# Side-chain substitutions in a minibinder against a cell wall hydrolase autolysin

A tyrosine, set beside a histidine in a loop, was the most distinctive residue of the site examined on this cell wall hydrolase autolysin. Helices bearing charged and hydrophobic side chains made up the rest. All structures were computed, and every effect on binding is a prediction drawn from them rather than a measurement.

Target sequence: MKVCIDIGHCPSAPGAENSHYGMSEYRFWRTFAQRLANYLNGYGHGAVIVNRETDGGGTGMTACVRACNEANADVIVALHANAFNGTASGTETLYWHSSSRGKRLAQCIQMQMVKALGLPDRGIKPITGTERGGAQLRGTVAPCVILEPFFIDNNRDYETALEHASNLCGAIAVGIANY

Starting binder: RDYDLDVLREYMRKVAAGDLDADDYLDELAKKYEGNPNGKISPEDAEIFKKLKRIYLASGLSVEEFLAFF

The 70-residue helical binder began without a reliable placement on the target. Each mutant carried substitutions in the binder and was compared with the working design, the best obtained up to that point.

## 1. Ile48Asp + Ser59Leu + Ala68Glu

In terms of predicted binding, Ile48Asp + Ser59Leu + Ala68Glu made the binder inferior to the working design. Helices 3 and 4 each gained a carboxylate, and a small hydroxyl gave way to leucine. Neither design docked convincingly, so no contact could explain the loss.

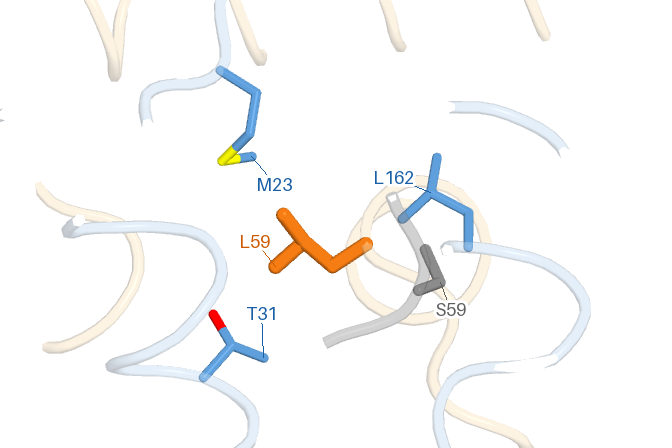
Ser59Leu with target Met23, Thr31 and Leu162, the old binder overlaid on the new pose (old side chain gray, new orange, target blue). Each close-up shows one of several predicted models, with close polar atoms joined by dashes; some don't hold up in repeat predictions, and the text doesn't count them.

## 2. Leu61Met

The computed result for Leu61Met was weaker binding. A branched loop side chain became longer and more flexible, but its position on the target was uncertain both before and after.

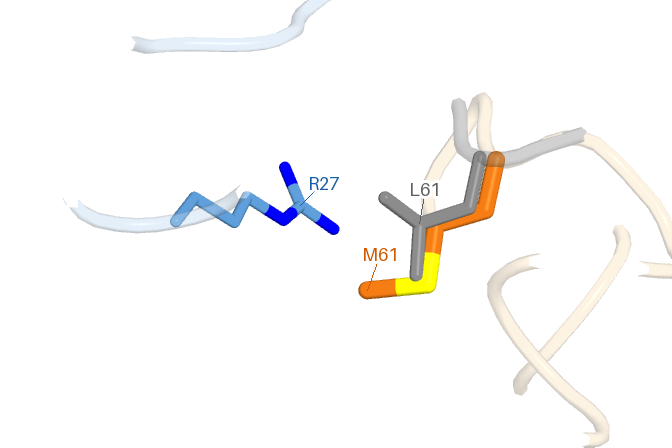
Leu61Met with target Arg27, the old binder overlaid on the new pose.

## 3. Lys51His

For the Lys51His mutant, predicted affinity fell. Helix 3 exchanged a flexible cation for a shorter, mostly neutral ring, with no dependable interface to reveal why this mattered.

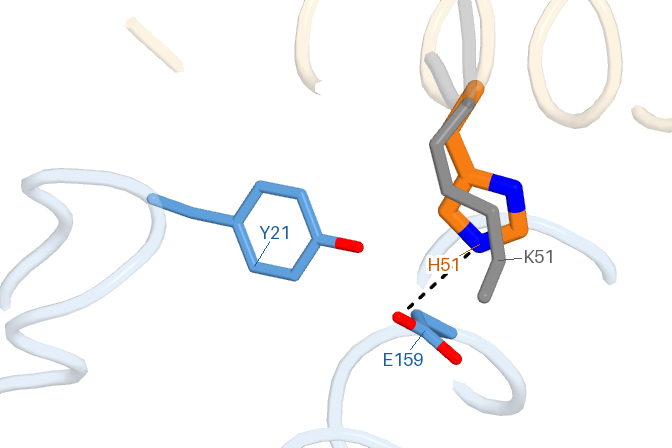
Lys51His with target Tyr21 and Glu159.

## 4. Ile55Arg

As a modelled binder, Ile55Arg was inferior to the working design. The placement stayed unresolved, although a long cation may have been a poor replacement for compact hydrophobic surface on helix 3.

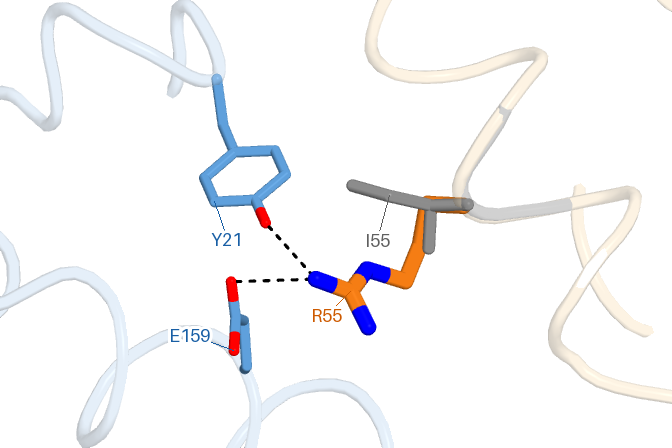
Ile55Arg with target Tyr21 and Glu159, the old binder overlaid on the new pose.

## 5. Arg1Gln

Weaker binding was computed for Arg1Gln. The amino-terminal side chain lost its charge while remaining polar, and neither form had an identifiable partner on the target.

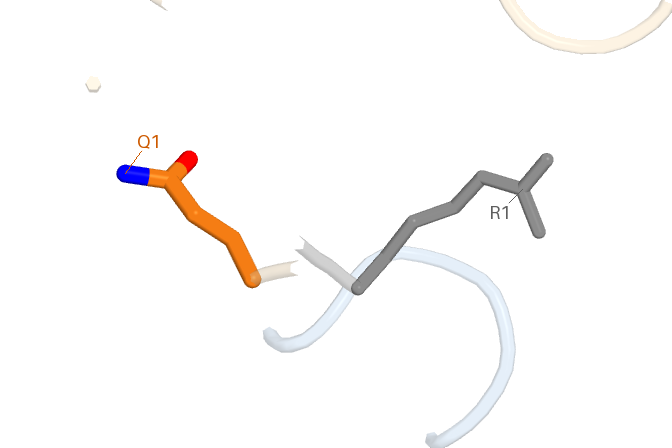
Arg1Gln, with no target residue near enough to draw.

## 6. Leu52Ile

With Leu52Ile, expected affinity dropped. Branching next to the backbone suits a helix less well, which may have affected helix 3, but the docking was too uncertain to tell.

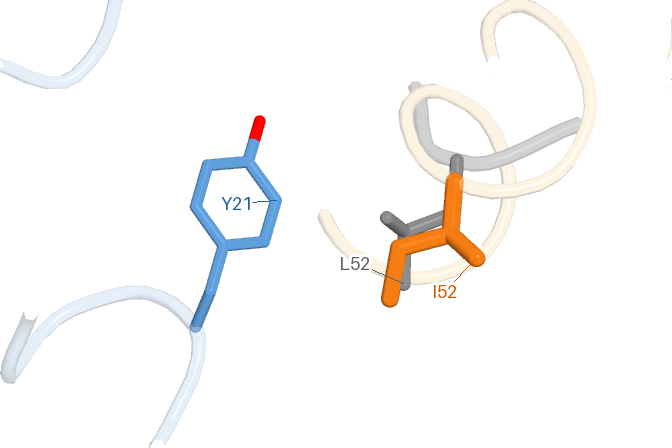
Leu52Ile with target Tyr21.

## 7. Arg9Lys + Glu34Lys + Ala58Glu

In predicted binding, Arg9Lys + Glu34Lys + Ala58Glu fell short of the working design. The substitutions conserved a charge in helix 1, reversed one in a loop and added one to helix 3. No trustworthy contacts distinguished their effects.

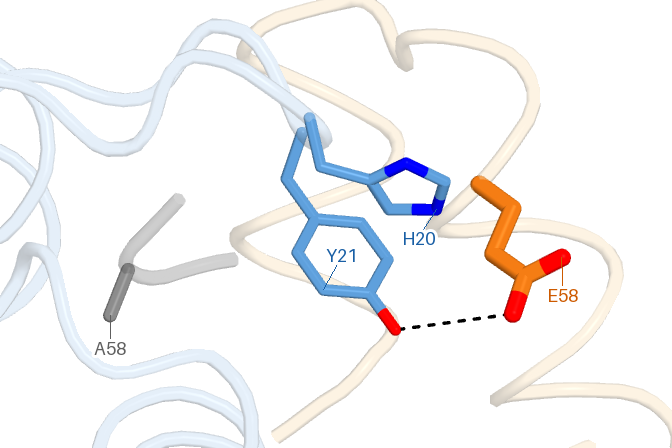
Ala58Glu with target His20 and Tyr21, the old binder overlaid on the new pose.

## 8. Ile48Leu + Ile55Arg + Leu61Glu + Phe69Val

The calculation for Ile48Leu + Ile55Arg + Leu61Glu + Phe69Val gave weaker binding. Two hydrophobic residues became charged and helix 4 lost an aromatic ring. The mutant again lacked a settled position, and the starting sequence remained the working design.

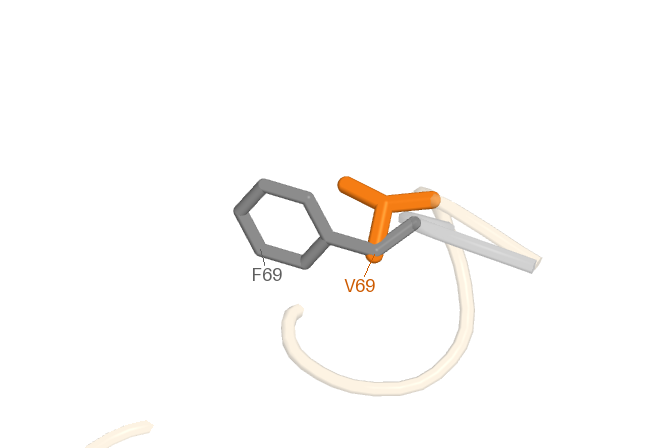
Phe69Val, with the old binder overlaid on the new pose and no target residue within range.

## 9. Tyr3Phe + Lys40Pro + Glu65Asp

For Tyr3Phe + Lys40Pro + Glu65Asp, predicted affinity rose sharply, and the mutant became the working design. A defined interface emerged. Phe3, in the binder's first loop, lay against target Tyr21, an aromatic pairing that needed no hydroxyl from the binder. Asp65, in helix 4, formed a salt bridge with target Arg35.

Pro40 made no lasting contact with the target, though proline could have stiffened its loop. Because the three substitutions arrived together, none could be credited alone.

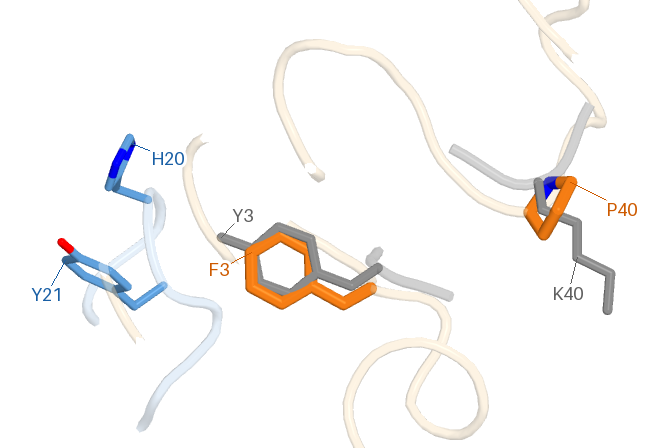
Tyr3Phe + Lys40Pro with target His20 and Tyr21.

## 10. Tyr25Trp

In terms of predicted binding, Tyr25Trp was superior to the working design, and it was carried forward. Neither ring at this helix 2 position consistently touched the target, so the contacts did not explain the gain. The larger indole may have supported the binder's own fold.

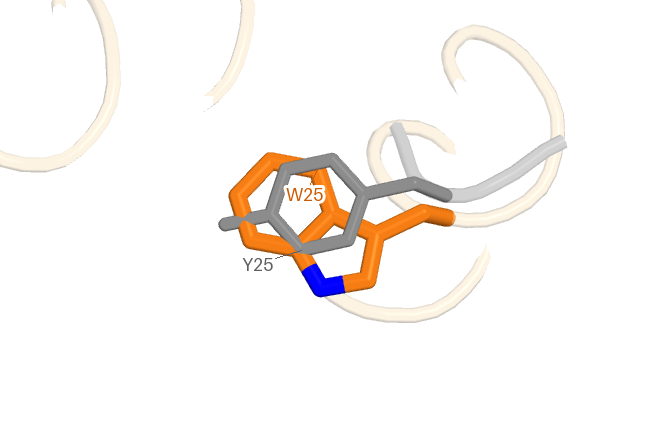
Tyr25Trp, with no target residue close enough to show.

## 11. Ala58Leu + Ser59Asn + Asp65Ser + Phe69Gln

Much weaker binding was computed for Ala58Leu + Ser59Asn + Asp65Ser + Phe69Gln, and the defined placement was lost. The small Ala58 and Ser59 had rested against target Glu163. Asp65 had engaged target Arg35 through a salt bridge and a backbone hydrogen bond, while Phe69 had contacted target Phe28, Arg35, Leu162 and Ala165.

Larger residues may have crowded helix 3, serine could not pair charges, and glutamine was a polar substitute on a largely hydrophobic patch. Any of these could have contributed.

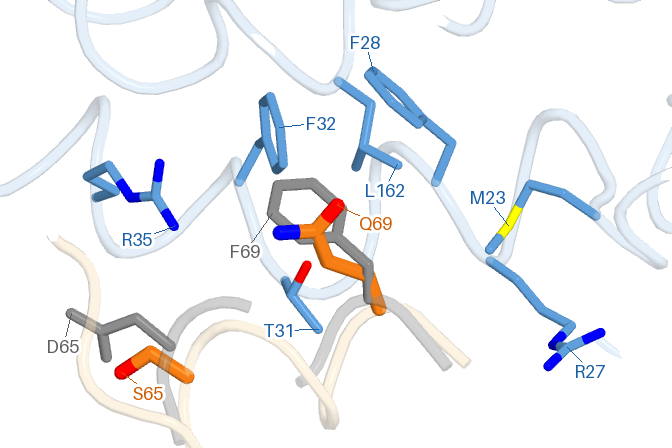
Phe69Gln + Asp65Ser with target Met23, Arg27, Phe28, Thr31, Phe32, Arg35 and Leu162.

## 12. Phe66Met

For the Phe66Met mutant, modelled affinity fell steeply. Yet methionine still met target Leu162, as phenylalanine had, and binder Phe69 gained contacts with target Thr31 and Phe32. The contacts alone therefore did not account for the result. A rigid ring at this helix 4 position may have fitted the leucine, or braced the helix, better than a flexible chain.

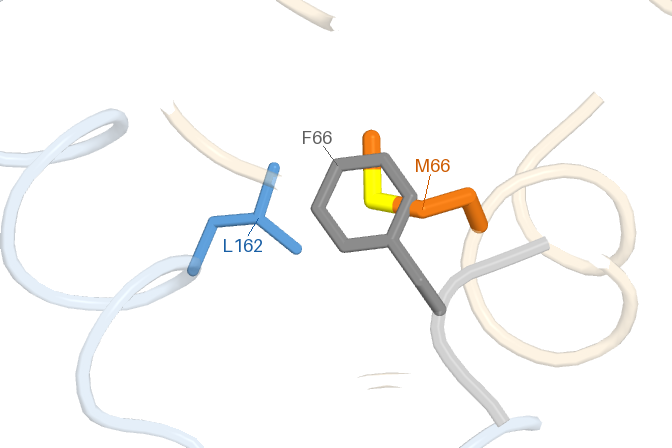
Phe66Met with target Leu162.

## 13. Asp4Asn + Leu20Glu + Gly39Ala + Leu61Met

As a predicted binder, Asp4Asn + Leu20Glu + Gly39Ala + Leu61Met surpassed the working design and replaced it. All four positions lay in loops, and the first three had no persistent target contact before or after. Leu61 had only grazed target Arg35 and Ser166, whereas Met61 also brushed target Leu162 and Ala165. Elsewhere, binder Arg1 gained a hydrogen bond to the backbone of target His20. This mutant alone could not apportion the benefit.

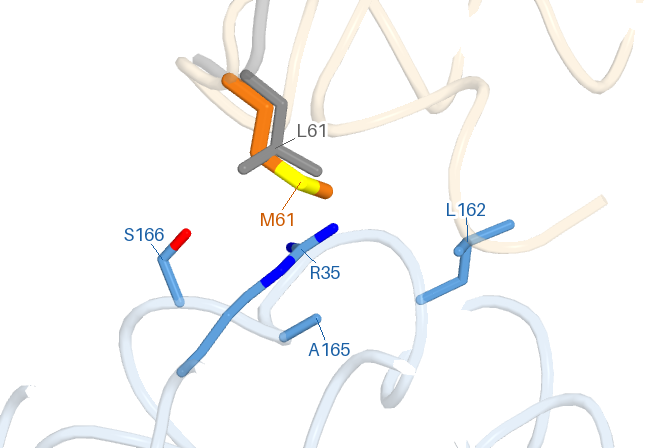
Leu61Met with target Arg35, Leu162, Ala165 and Ser166.

## 14. Ser59Asn + Asp65Gln + Phe69Glu

The computation for Ser59Asn + Asp65Gln + Phe69Glu indicated far weaker binding, with no credible docking. Ser59 had adjoined target Glu163, and Asp65 had lain against target Arg35 while keeping its backbone hydrogen bond. Replacing Phe69 put a carboxylate where a ring had covered target Phe28, Leu162 and Ala165. Burying charge there would probably be costly, even near target Arg35, but that substitution was not isolated.

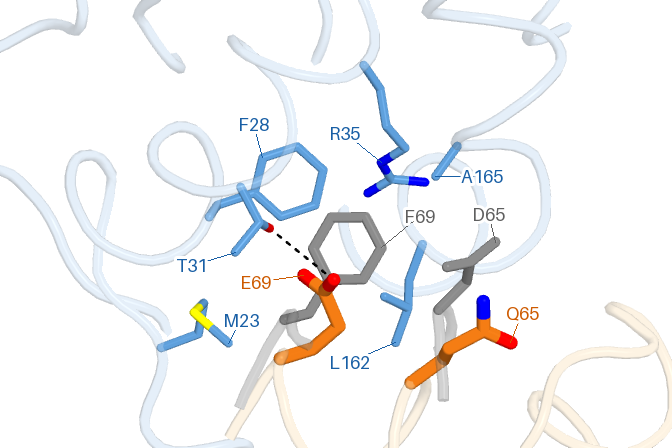
Phe69Glu + Asp65Gln with target Met23, Phe28, Thr31, Arg35, Leu162 and Ala165.

## 15. Met61Leu

With Met61Leu, predicted affinity declined. Leucine gave up the light contacts with target Leu162 and Ala165, and binder Phe69 lost touch with target Arg35. A restored salt bridge from binder Asp65 to that arginine and a contact between binder Ala68 and target Thr31 did not compensate.

This reversion isolated a benefit of Met61, plausibly its longer reach. Methionine had been unfavorable in mutant 2, so its value apparently depended on the surrounding sequence and an established interface.

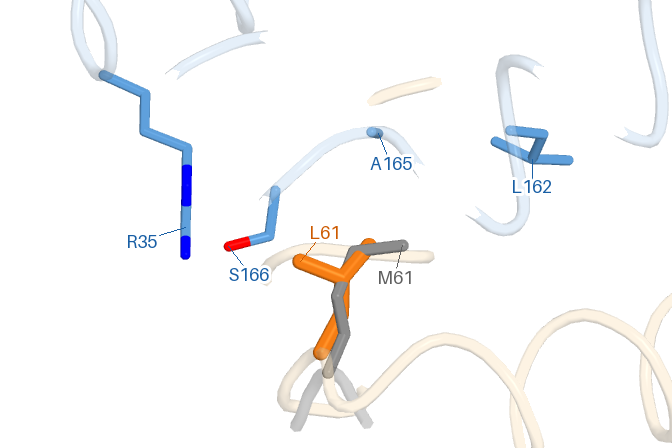
Met61Leu with target Arg35, Leu162, Ala165 and Ser166.

## 16. Ala58Glu + Met61Leu + Asp65Glu

In expected binding, Ala58Glu + Met61Leu + Asp65Glu was far inferior to the working design, and its placement became unreliable. Ala58 had sat against target Glu163, where another carboxylate might be repelled. The mutant also gave up the reach of Met61 and lengthened the acid that had met target Arg35. Met61Leu alone had cost less, suggesting that one or both glutamates added to the loss.

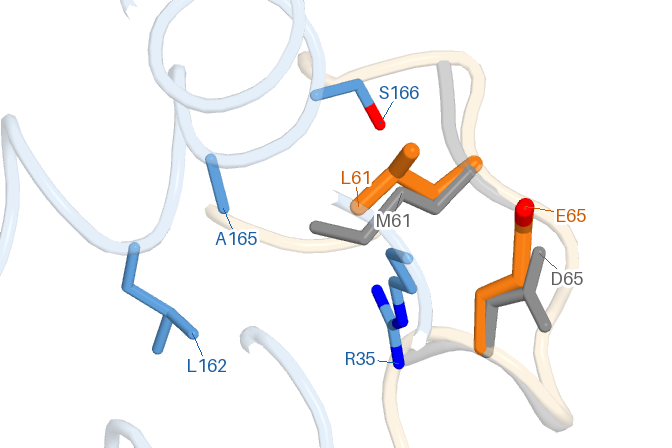
Met61Leu + Asp65Glu with target Arg35, Leu162, Ala165 and Ser166, the mutant overlaid on the earlier design's pose.

## 17. Phe3Tyr + Leu8Phe + Trp25Tyr + Asp65Glu

Greatly weakened binding was computed for Phe3Tyr + Leu8Phe + Trp25Tyr + Asp65Glu, with no well-defined complex. The mutant altered Phe3, which had contacted target Tyr21, and Asp65, the partner of target Arg35. Leu8 in helix 1 and Trp25 had no regular target contacts, so any effect there was probably indirect. Three substitutions reversed earlier adopted ones, and their shares could not be separated.

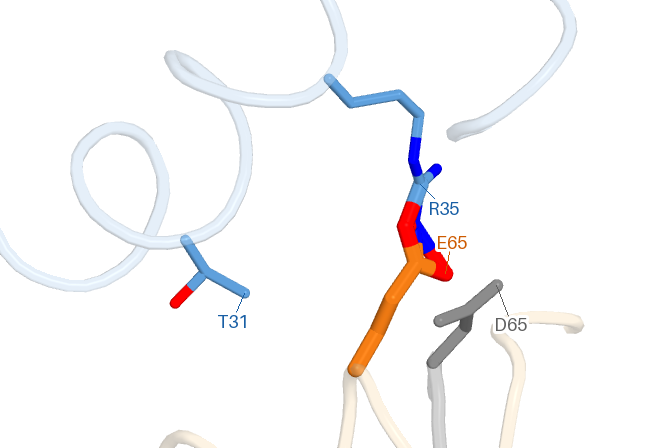
Asp65Glu with target Thr31 and Arg35.

## The resulting design and the preferences of the site

The best design was mutant 13, which carried Tyr3Phe + Asp4Asn + Leu20Glu + Tyr25Trp + Gly39Ala + Lys40Pro + Leu61Met + Glu65Asp. It was predicted to bind far better than the starting binder, through a confidently modelled interface.

Final binder: RDFNLDVLREYMRKVAAGDEDADDWLDELAKKYEGNPNAPISPEDAEIFKKLKRIYLASGMSVEDFLAFF

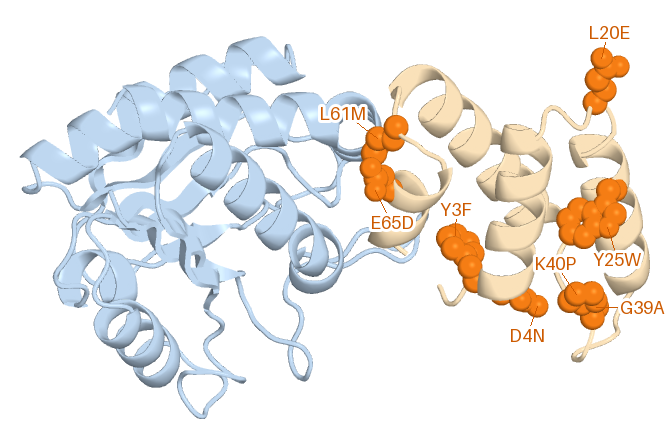
The whole final complex, with the target pale blue, the binder pale orange and side chains that differ from the start as orange spheres.

At the target loop, the predictions favored hydrophobic cover for Tyr21, supplied by binder Phe3, Ile48 and Leu52. Binder Ile48 also met target His20, whose backbone took a hydrogen bond from binder Arg1. Along helix 3, Ile55 lay against target Glu159, Leu162 and Glu163, with the small Ala58 and Ser59 beside that last glutamate.

At the binder's carboxyl end, the predictions favored aromatic rings: Phe66 on target Leu162, and Phe69 across target Phe28, Arg35, Leu162 and Ala165. Binder Phe70 contacted target Met23 and made a backbone hydrogen bond to target Arg27, although it was never varied. The short Asp65 appeared to suit target Arg35, even without a persistent salt bridge. Once the interface had formed, methionine was preferred to leucine at binder position 61, and tryptophan to tyrosine at position 25, away from the target.

The clearest substitution to avoid was Phe66Met. The predictions also disfavored larger or acidic residues at binder positions 58 and 59, replacement of Asp65, and polar or charged residues at position 69, although these were tested only in combination.